Mutating a nanobody against an anti-sigma factor antagonist

Target, an anti-sigma factor antagonist from Bacillota: MAELKINVPENFSVEEADAFRQEINGMFDGGEKQFLFDFSRCVFIDSTGLGVLVGIHKKCVKLGGTLKLKSISSQVMRVFELTRLDKVFDIQA

Starting nanobody, numbered sequentially along its chain: QVQLVESGGGSVQPGESLRLSCQASGRTFSLLTMAWYRQAPGKQRELVARITTGGDAEYGDSAWGRFTISRDNTRNTVYLQMTSLNVEDTAVYYCNGKISPLVINADKREYWGRGTQVTVSS

Folding the sequences together gives this model.
């Protein structure tokens, strides 16, 4: 299966992050494991959203898949830098 | 291409139960919000139930309290458990799938099955 391109929510927090997690987990159950997350609409992320991303990253690794992120705003990138997740995630130009 | 194939329809008496199944070919099923619609003779097609890829279910007025939608993404199947059937539930039941709005790179975004007949009569 080709890489899935996925829109990340505008506010990647709390209930929106949990709904996102549930949808991606459904896709994992169906055999998808290669993802490109597009952050172009994402203006906010909190610890819930970060936890969801880390969990998806770990599951991709476990299943031999990939998680790539792109179009990250400077505000969200600063959150990744402060938590050092910019060193963990495969962030595309 | 995805094909949706309904099964489990048939004739039953009022008060009885039926379980409908819809199987999808290919890997696209896990990307779909799945739904059941129905159309009785002379009536408009109406939503019966909808379920997201993550398992969140929503029900139309006609199904409330009596029907349960569920899905198994590992088997590419969605189910409709119907209980306490009555004559007004007689219709052709259609399986529907719409690609999740989260997915950007999908060509065809909506799929319909051919339908399965449910008849409730004494």
């Amino acid at each position: 299966m080709a890489e899935l391109k996925i829109n990340v929510p505008e506010n990647f927090s709390v209930e929106e992050a949990d709904a996102f997690r549930q949808e991606i987990n459904g896709m994992f159950d169906g055999g998808e494991k290669q993802f490109l997350f597009d952050f172009s609409r994402c203006v906010f992320i909190d610890s819930t959203g970060l936890g969801v991303l880390v969990g998806i990253h770990k599951k991709c690794v476990k299943l031999g898949g990939t998680l790539k992120l792109k179009s990250i705003s400077s505000q969200v990138m600063r959150v990744f830098e402060l938590t050092r997740l910019d060193k963990v995630f495969d962030i595309q130009a | 291409q995805v094909q949706l194939v309904e099964s489990g329809g048939g004739s039953v008496q009022p008060g009885e139960s039926l379980r409908l199944s819809c199987q999808a070919s290919g890997r696209t099923f896990s990307l779909l919000t799945m739904a059941w619609y129905r159309q009785a003779p002379g009536k408009q097609r109406e939503l019966v139930a909808r379920i997201t890829t993550g398992g969140d279910a929503e029900y139309g007025d006609s199904a409330w309290g009596r029907f349960t939608i569920s899905r198994d993404n590992t088997r590419n199947t969605v189910y409709l458990q119907m209980t306490s059937l009555n004559v007004e539930d007689t219709a052709v039941y259609y399986c529907n799938g719409k690609i999740s709005p989260l997915v950007i790179n999908a060509d065809k975004r909506e799929y319909w099955g051919r339908g399965t007949q449910v008849t409730v009569s004494s």

All structures and binding outcomes here are computed, and none has been measured.

1. Problem: How do the binder mutations R27A in CDR1 and T53M in CDR2 affect the starting sequence? Solution: The mutant is expected to be a weaker binder, so the start remains the parent sequence. Alanine gives up the arginine's packing on target M1 and its hydrogen bond to the target's G31 backbone. Methionine lies against target E23 and M27 but loses the threonine's hydrogen bond to E23. Either loss could be responsible.

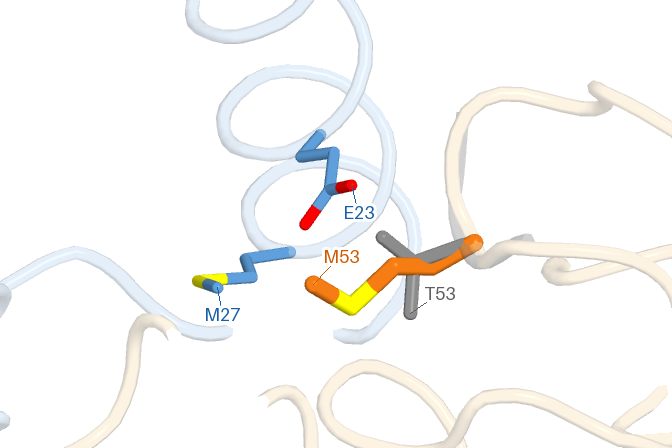
T53M beside target E23 and M27, with the old side chain gray, the new one orange and target residues blue. Each close-up shows one of several predicted models, with close polar atoms joined by dashes; a bond that most other predictions lack is treated as absent in the text.

2. Problem: What happens with I104T and A106I, both in CDR3? Solution: This mutant scores above the parent sequence and replaces it. Threonine keeps the backbone pairing with target K5 and adds a hydrogen bond to that backbone, while shedding the isoleucine's packing on target K5, I6, N7 and D38. Binder I106 only grazes target L4, and binder V103 settles against target I6 and M27. A small polar side chain may suit this strand edge, though the mutations are not tested separately.

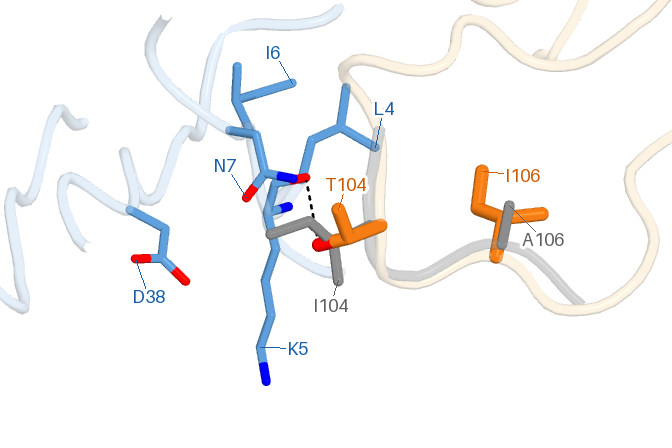
I104T and A106I with target L4, K5, I6, N7 and D38.

3. Problem: What is the effect of T53V in CDR2 with K108R in CDR3? Solution: The pair is predicted to be beneficial and is carried forward. Valine, shaped like threonine but nonpolar, rests on E23, G26 and M27 of the target helix, and the backbones of binder V53 and G54 hydrogen-bond to E23. Binder L102 gains contact with target I6, while V103 leaves target M27. Binder position 108 makes no lasting contact before or after, so a closer fit at 53 is the likelier explanation.

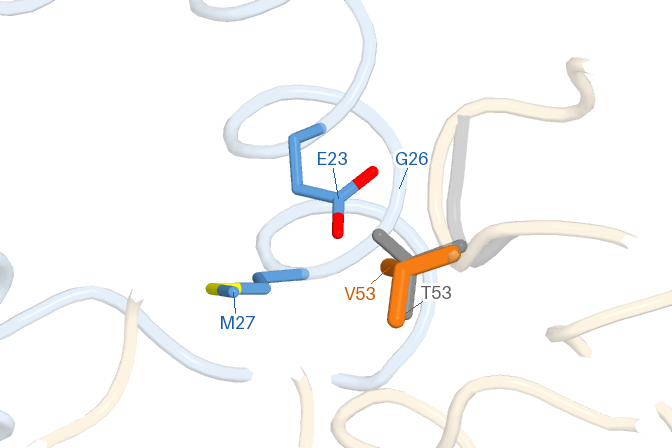
T53V with target E23, G26 and M27.

4. Problem: How does the parent sequence respond to V53L in CDR2 and L102V in CDR3? Solution: The mutant scores far below it and is dropped. Leucine at 53 no longer reaches target G26, the binder's backbone bonds to target E23 disappear, and framework N73 loses its bond to the G26 backbone. The longer side chain may push CDR2 off the helix. Meanwhile, valine at 102 keeps target I6 and N7 but loses F20 and E23.

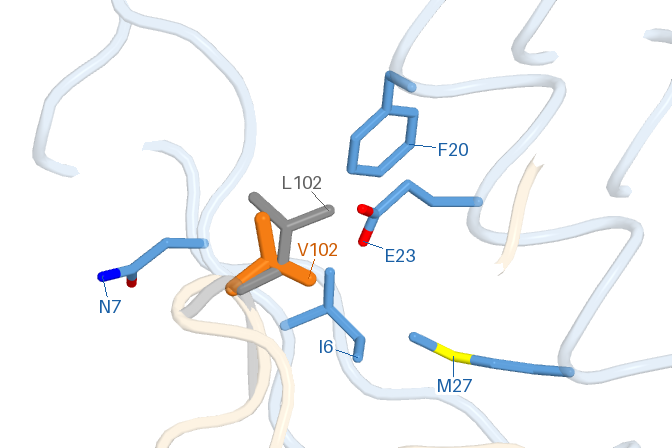
L102V with target I6, N7, F20, E23 and M27.

5. Problem: What follows from R27E in CDR1 and N105D in CDR3? Solution: Together they are predicted to be neutral, and the parent sequence stays. Aspartate forms a salt bridge with target K5 but gives up the asparagine's hydrogen bonds to the target's E3 and K5 backbone, perhaps an even trade. Binder R27 has no steady partner in this parent sequence, and glutamate merely brushes target E32.

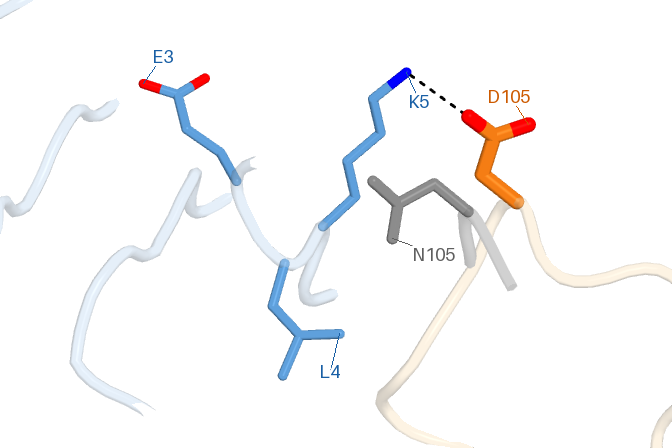
N105D with target E3, L4 and K5.

6. Problem: How do T28L and L31I, both in CDR1, change the prediction? Solution: The mutant is expected to be a stronger binder and becomes the parent sequence. Isoleucine keeps the leucine's hydrophobic contacts with target L4 and M27 but leaves E32, which now packs and hydrogen-bonds with binder S30. Framework N73 also meets target D29. Binder position 28 has no steady contact in either form, so any contribution from it is probably indirect.

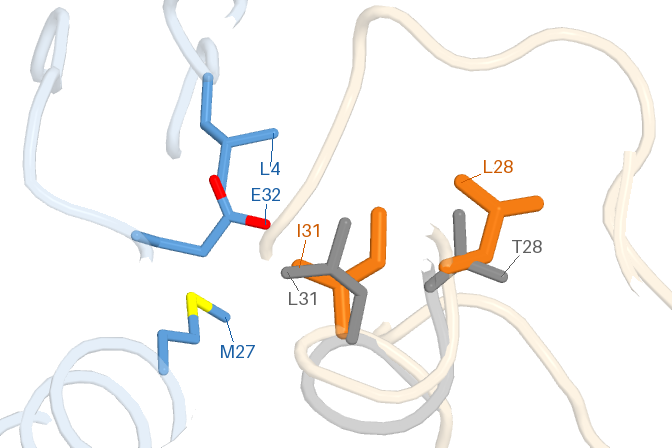
L31I and T28L with target L4, M27 and E32.

7. Problem: What do R27H in CDR1 and T104W in CDR3 do? Solution: This combination scores below the parent sequence and is set aside. Tryptophan spreads over target K5, I6, N7 and D38 and keeps the backbone pairing, but loses the threonine's extra bond to K5. Neighboring binder N105 also loses its bonds to the target's E3 and K5 backbone, suggesting that bulk disturbs the strand contact. Histidine, like arginine, only skims the target.

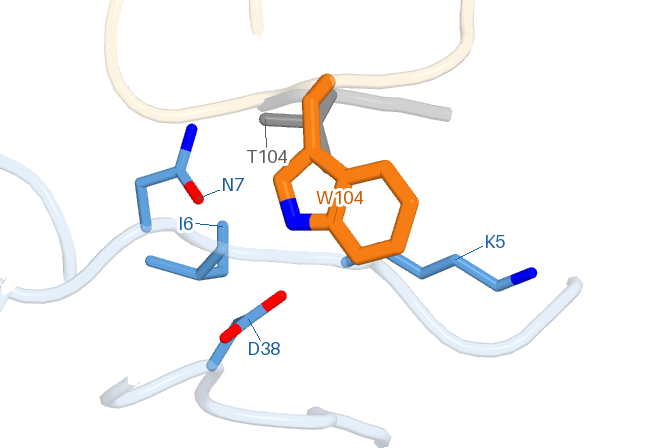
T104W with target K5, I6, N7 and D38.

8. Problem: What is the result of T52N and G54A in CDR2? Solution: The mutations are predicted to be deleterious and are not kept. Binder position 52 hardly touches target E23 either way. Alanine at 54 meets target Q22, but the glycine's backbone bond to E23 is gone. Glycine may allow a close approach or backbone shape that even a methyl group hinders.

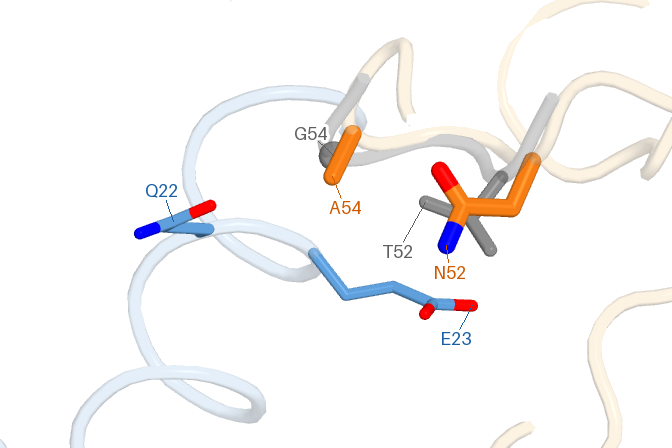
G54A and T52N with target Q22 and E23.

9. Problem: How does a mutant with S100R and L102F in CDR3 fare? Solution: It is expected to be a much weaker binder, leaving the parent sequence in place. Arginine replaces the serine's hydrogen bond to target E23 with a salt bridge, and phenylalanine adds target M27 to the leucine's contacts. Elsewhere, binder S30 loses packing on target E32, and T104 on target N7. Crowding is possible, but the contacts do not clearly explain so large a drop.

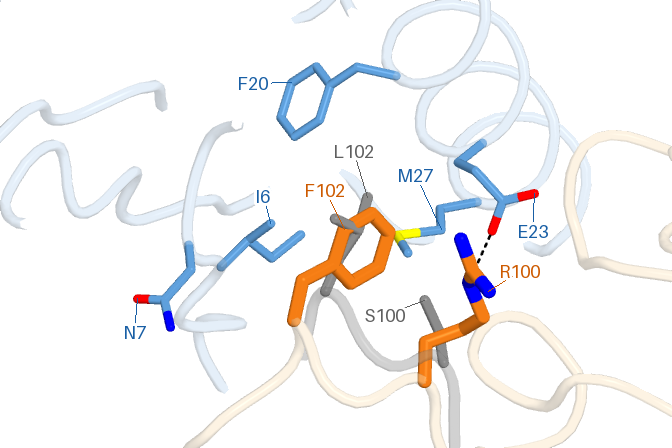
L102F and S100R with target I6, N7, F20, E23 and M27.

10. Problem: What comes of R27N in CDR1 and V103E in CDR3? Solution: The mutant scores far below the parent sequence and is discarded. Its placement on the target is too uncertain for new contacts to be read. Binder V103 lies lightly against target L4, K5, I6 and M27 in the parent sequence, so a charge near this largely hydrophobic patch might be costly, but that is conjecture.

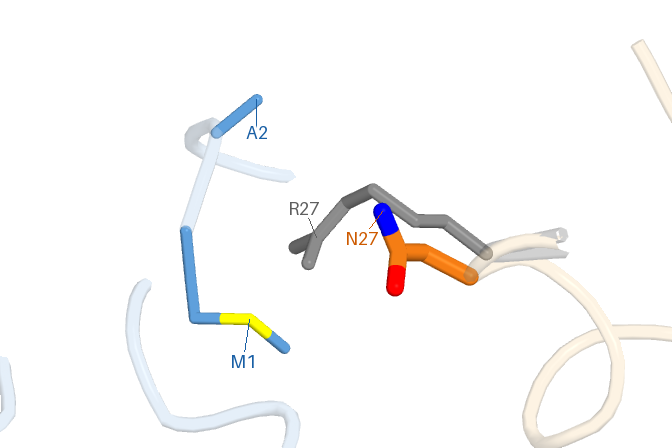
R27N near target M1 and A2, with the mutant laid onto the parent sequence's pose.

11. Problem: What is predicted for I31F in CDR1 with G54S in CDR2? Solution: A much weaker binder is expected, and neither mutation is retained. Phenylalanine keeps target L4 and M27 and reaches E32, which loses its packing with binder S30. Serine, like alanine, trades the backbone bond to target E23 for contact with Q22. Binder V53 loses target M27 and N73 loses target G26, suggesting that added bulk loosens the fit along the helix.

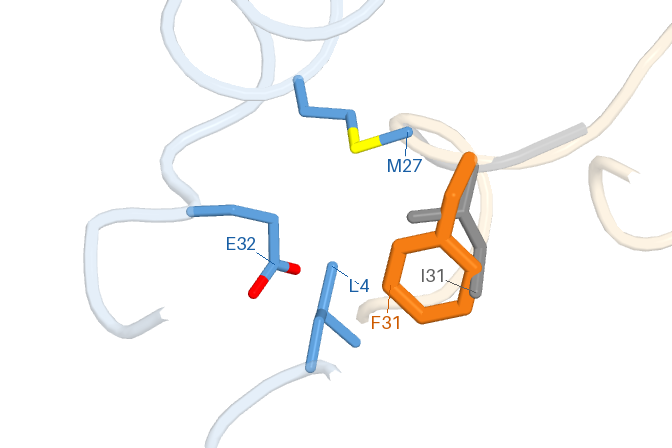
I31F with target L4, M27 and E32.

12. Problem: How do G54R and D56E in CDR2 compare with the parent sequence? Solution: They are predicted to be strongly deleterious and are dropped. Arginine lies along target A19, Q22 and E23, yet the backbone bond to E23 is again lost. Binder S30 and V53 let go of target E32 and M27, respectively. Binder position 56 makes no steady contact either way, which points toward the loss of glycine.

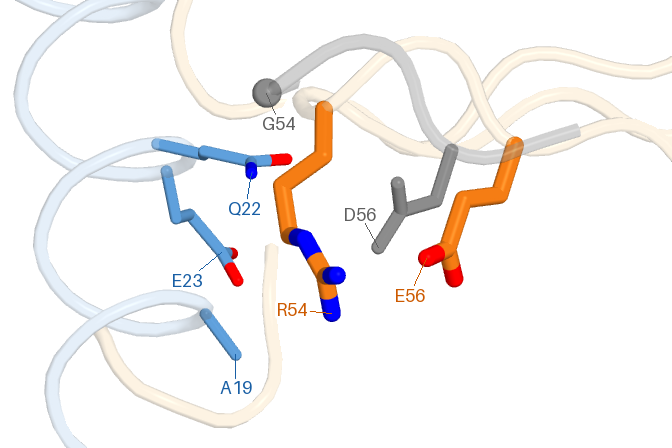
G54R and D56E with target A19, Q22 and E23.

13. Problem: What happens when R27A in CDR1 accompanies S100G in CDR3? Solution: The mutant falls far below the parent sequence in score and is not adopted. Alanine loses only faint contacts with target M1, A2 and E32. Glycine removes the serine's hydrogen bond to target E23, plausibly the greater cost, even though binder T52 now bonds to that glutamate.

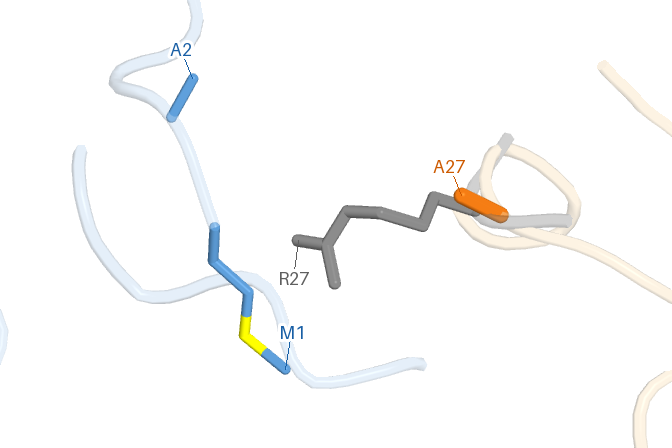
R27A with target M1 and A2.

14. Problem: What effect do S30L in CDR1 and S100N in CDR3 have? Solution: This pair is predicted to be strongly deleterious, so the parent sequence stands. Leucine stays on target G30 but loses E32. Asparagine still bonds to target E23 and also touches M27, yet binder G54 loses its bond to E23, and N73 loses target G26 and D29. Either larger side chain could be displacing the helix.

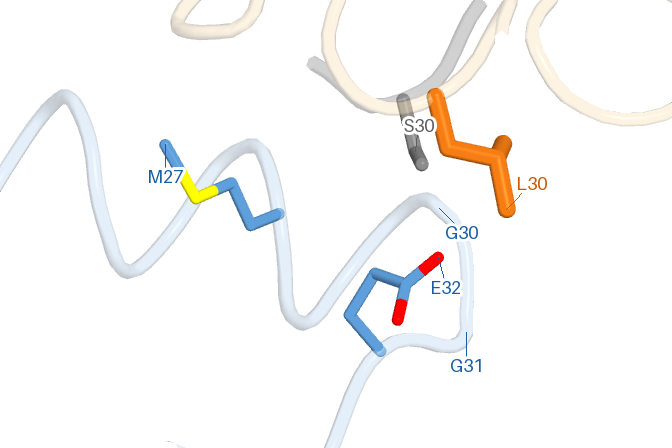
S30L with target M27, G30, G31 and E32.

15. Problem: How do G54F in CDR2 and T104Q in CDR3 perform? Solution: The mutant is expected to be a far weaker binder and is set aside. Glutamine hydrogen-bonds to target K5, N7 and D38. Phenylalanine covers target Q22 and E23 but forfeits the backbone bond to E23, while binder V53 and N73 lose target M27 and G26. This resembles the G54S mutant, so disruption at the helix probably outweighs any gain at the strand.

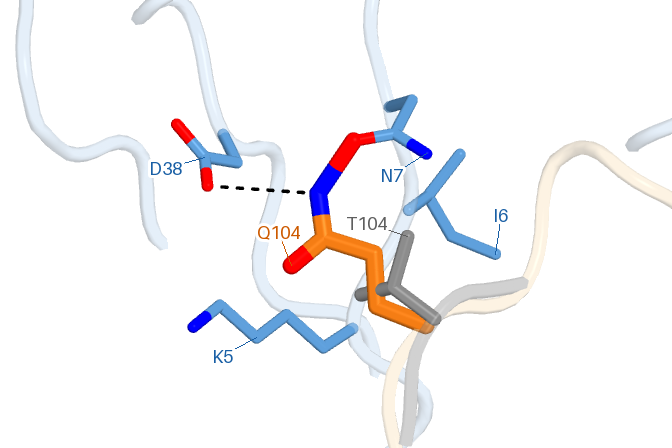
T104Q with target K5, I6, N7 and D38.

16. Problem: What do S30A in CDR1 and L102V in CDR3 yield? Solution: The mutant scores about level with the parent sequence, which is kept. Alanine holds target G30 but loses E32. Valine keeps target I6 and the backbone pairing with N7 while losing F20 and E23. Those lost contacts appear dispensable, which suggests that V53L causes most of the drop in mutant 4.

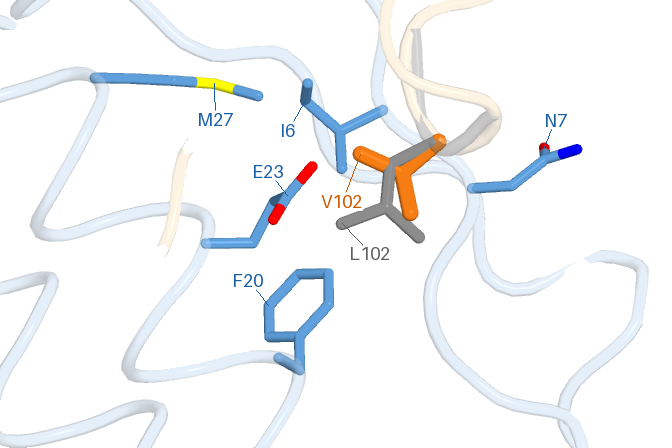
L102V with target I6, N7, F20, E23 and M27.

The best design is mutant 6, carrying T28L, L31I, T53V, I104T, A106I and K108R. It is expected to be a much stronger binder than the start, and its interface is confidently predicted.

Final sequence: QVQLVESGGGSVQPGESLRLSCQASGRLFSILTMAWYRQAPGKQRELVARITVGGDAEYGDSAWGRFTISRDNTRNTVYLQMTSLNVEDTAVYYCNGKISPLVTNIDRREYWGRGTQVTVSS

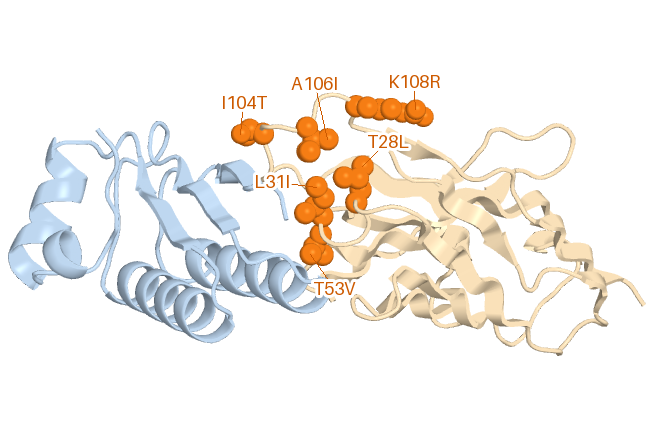
The final complex, with the target pale blue, the binder pale orange and side chains that differ from the start as orange spheres.

The predictions favor a binder that pairs with the target's strand and fits closely against its helix. On the strand, the backbones of binder L102 and T104 bond to target N7 and K5. Small, polar threonine is favored at 104, while 105 accepts asparagine or aspartate. Position 102 takes leucine or valine against target I6.

At the helix, the predictions favor compact residues: valine at binder 53 on target G26 and M27, glycine at 54 and serine at 100 bonding to target E23, and framework N73 bonding to the target's G26 backbone. Isoleucine at binder 31 covers target L4 and M27, and serine or alanine fits at 30.

Although every mutation is tested in a pair, the patterns argue against longer side chains at 53, any side chain at 54, replacing S100, and bulk at 30, 31, 102 or 104. A charge at 103 is also suspect. Extra contact from a large residue repeatedly comes with lost hydrogen bonds nearby and weaker predicted binding.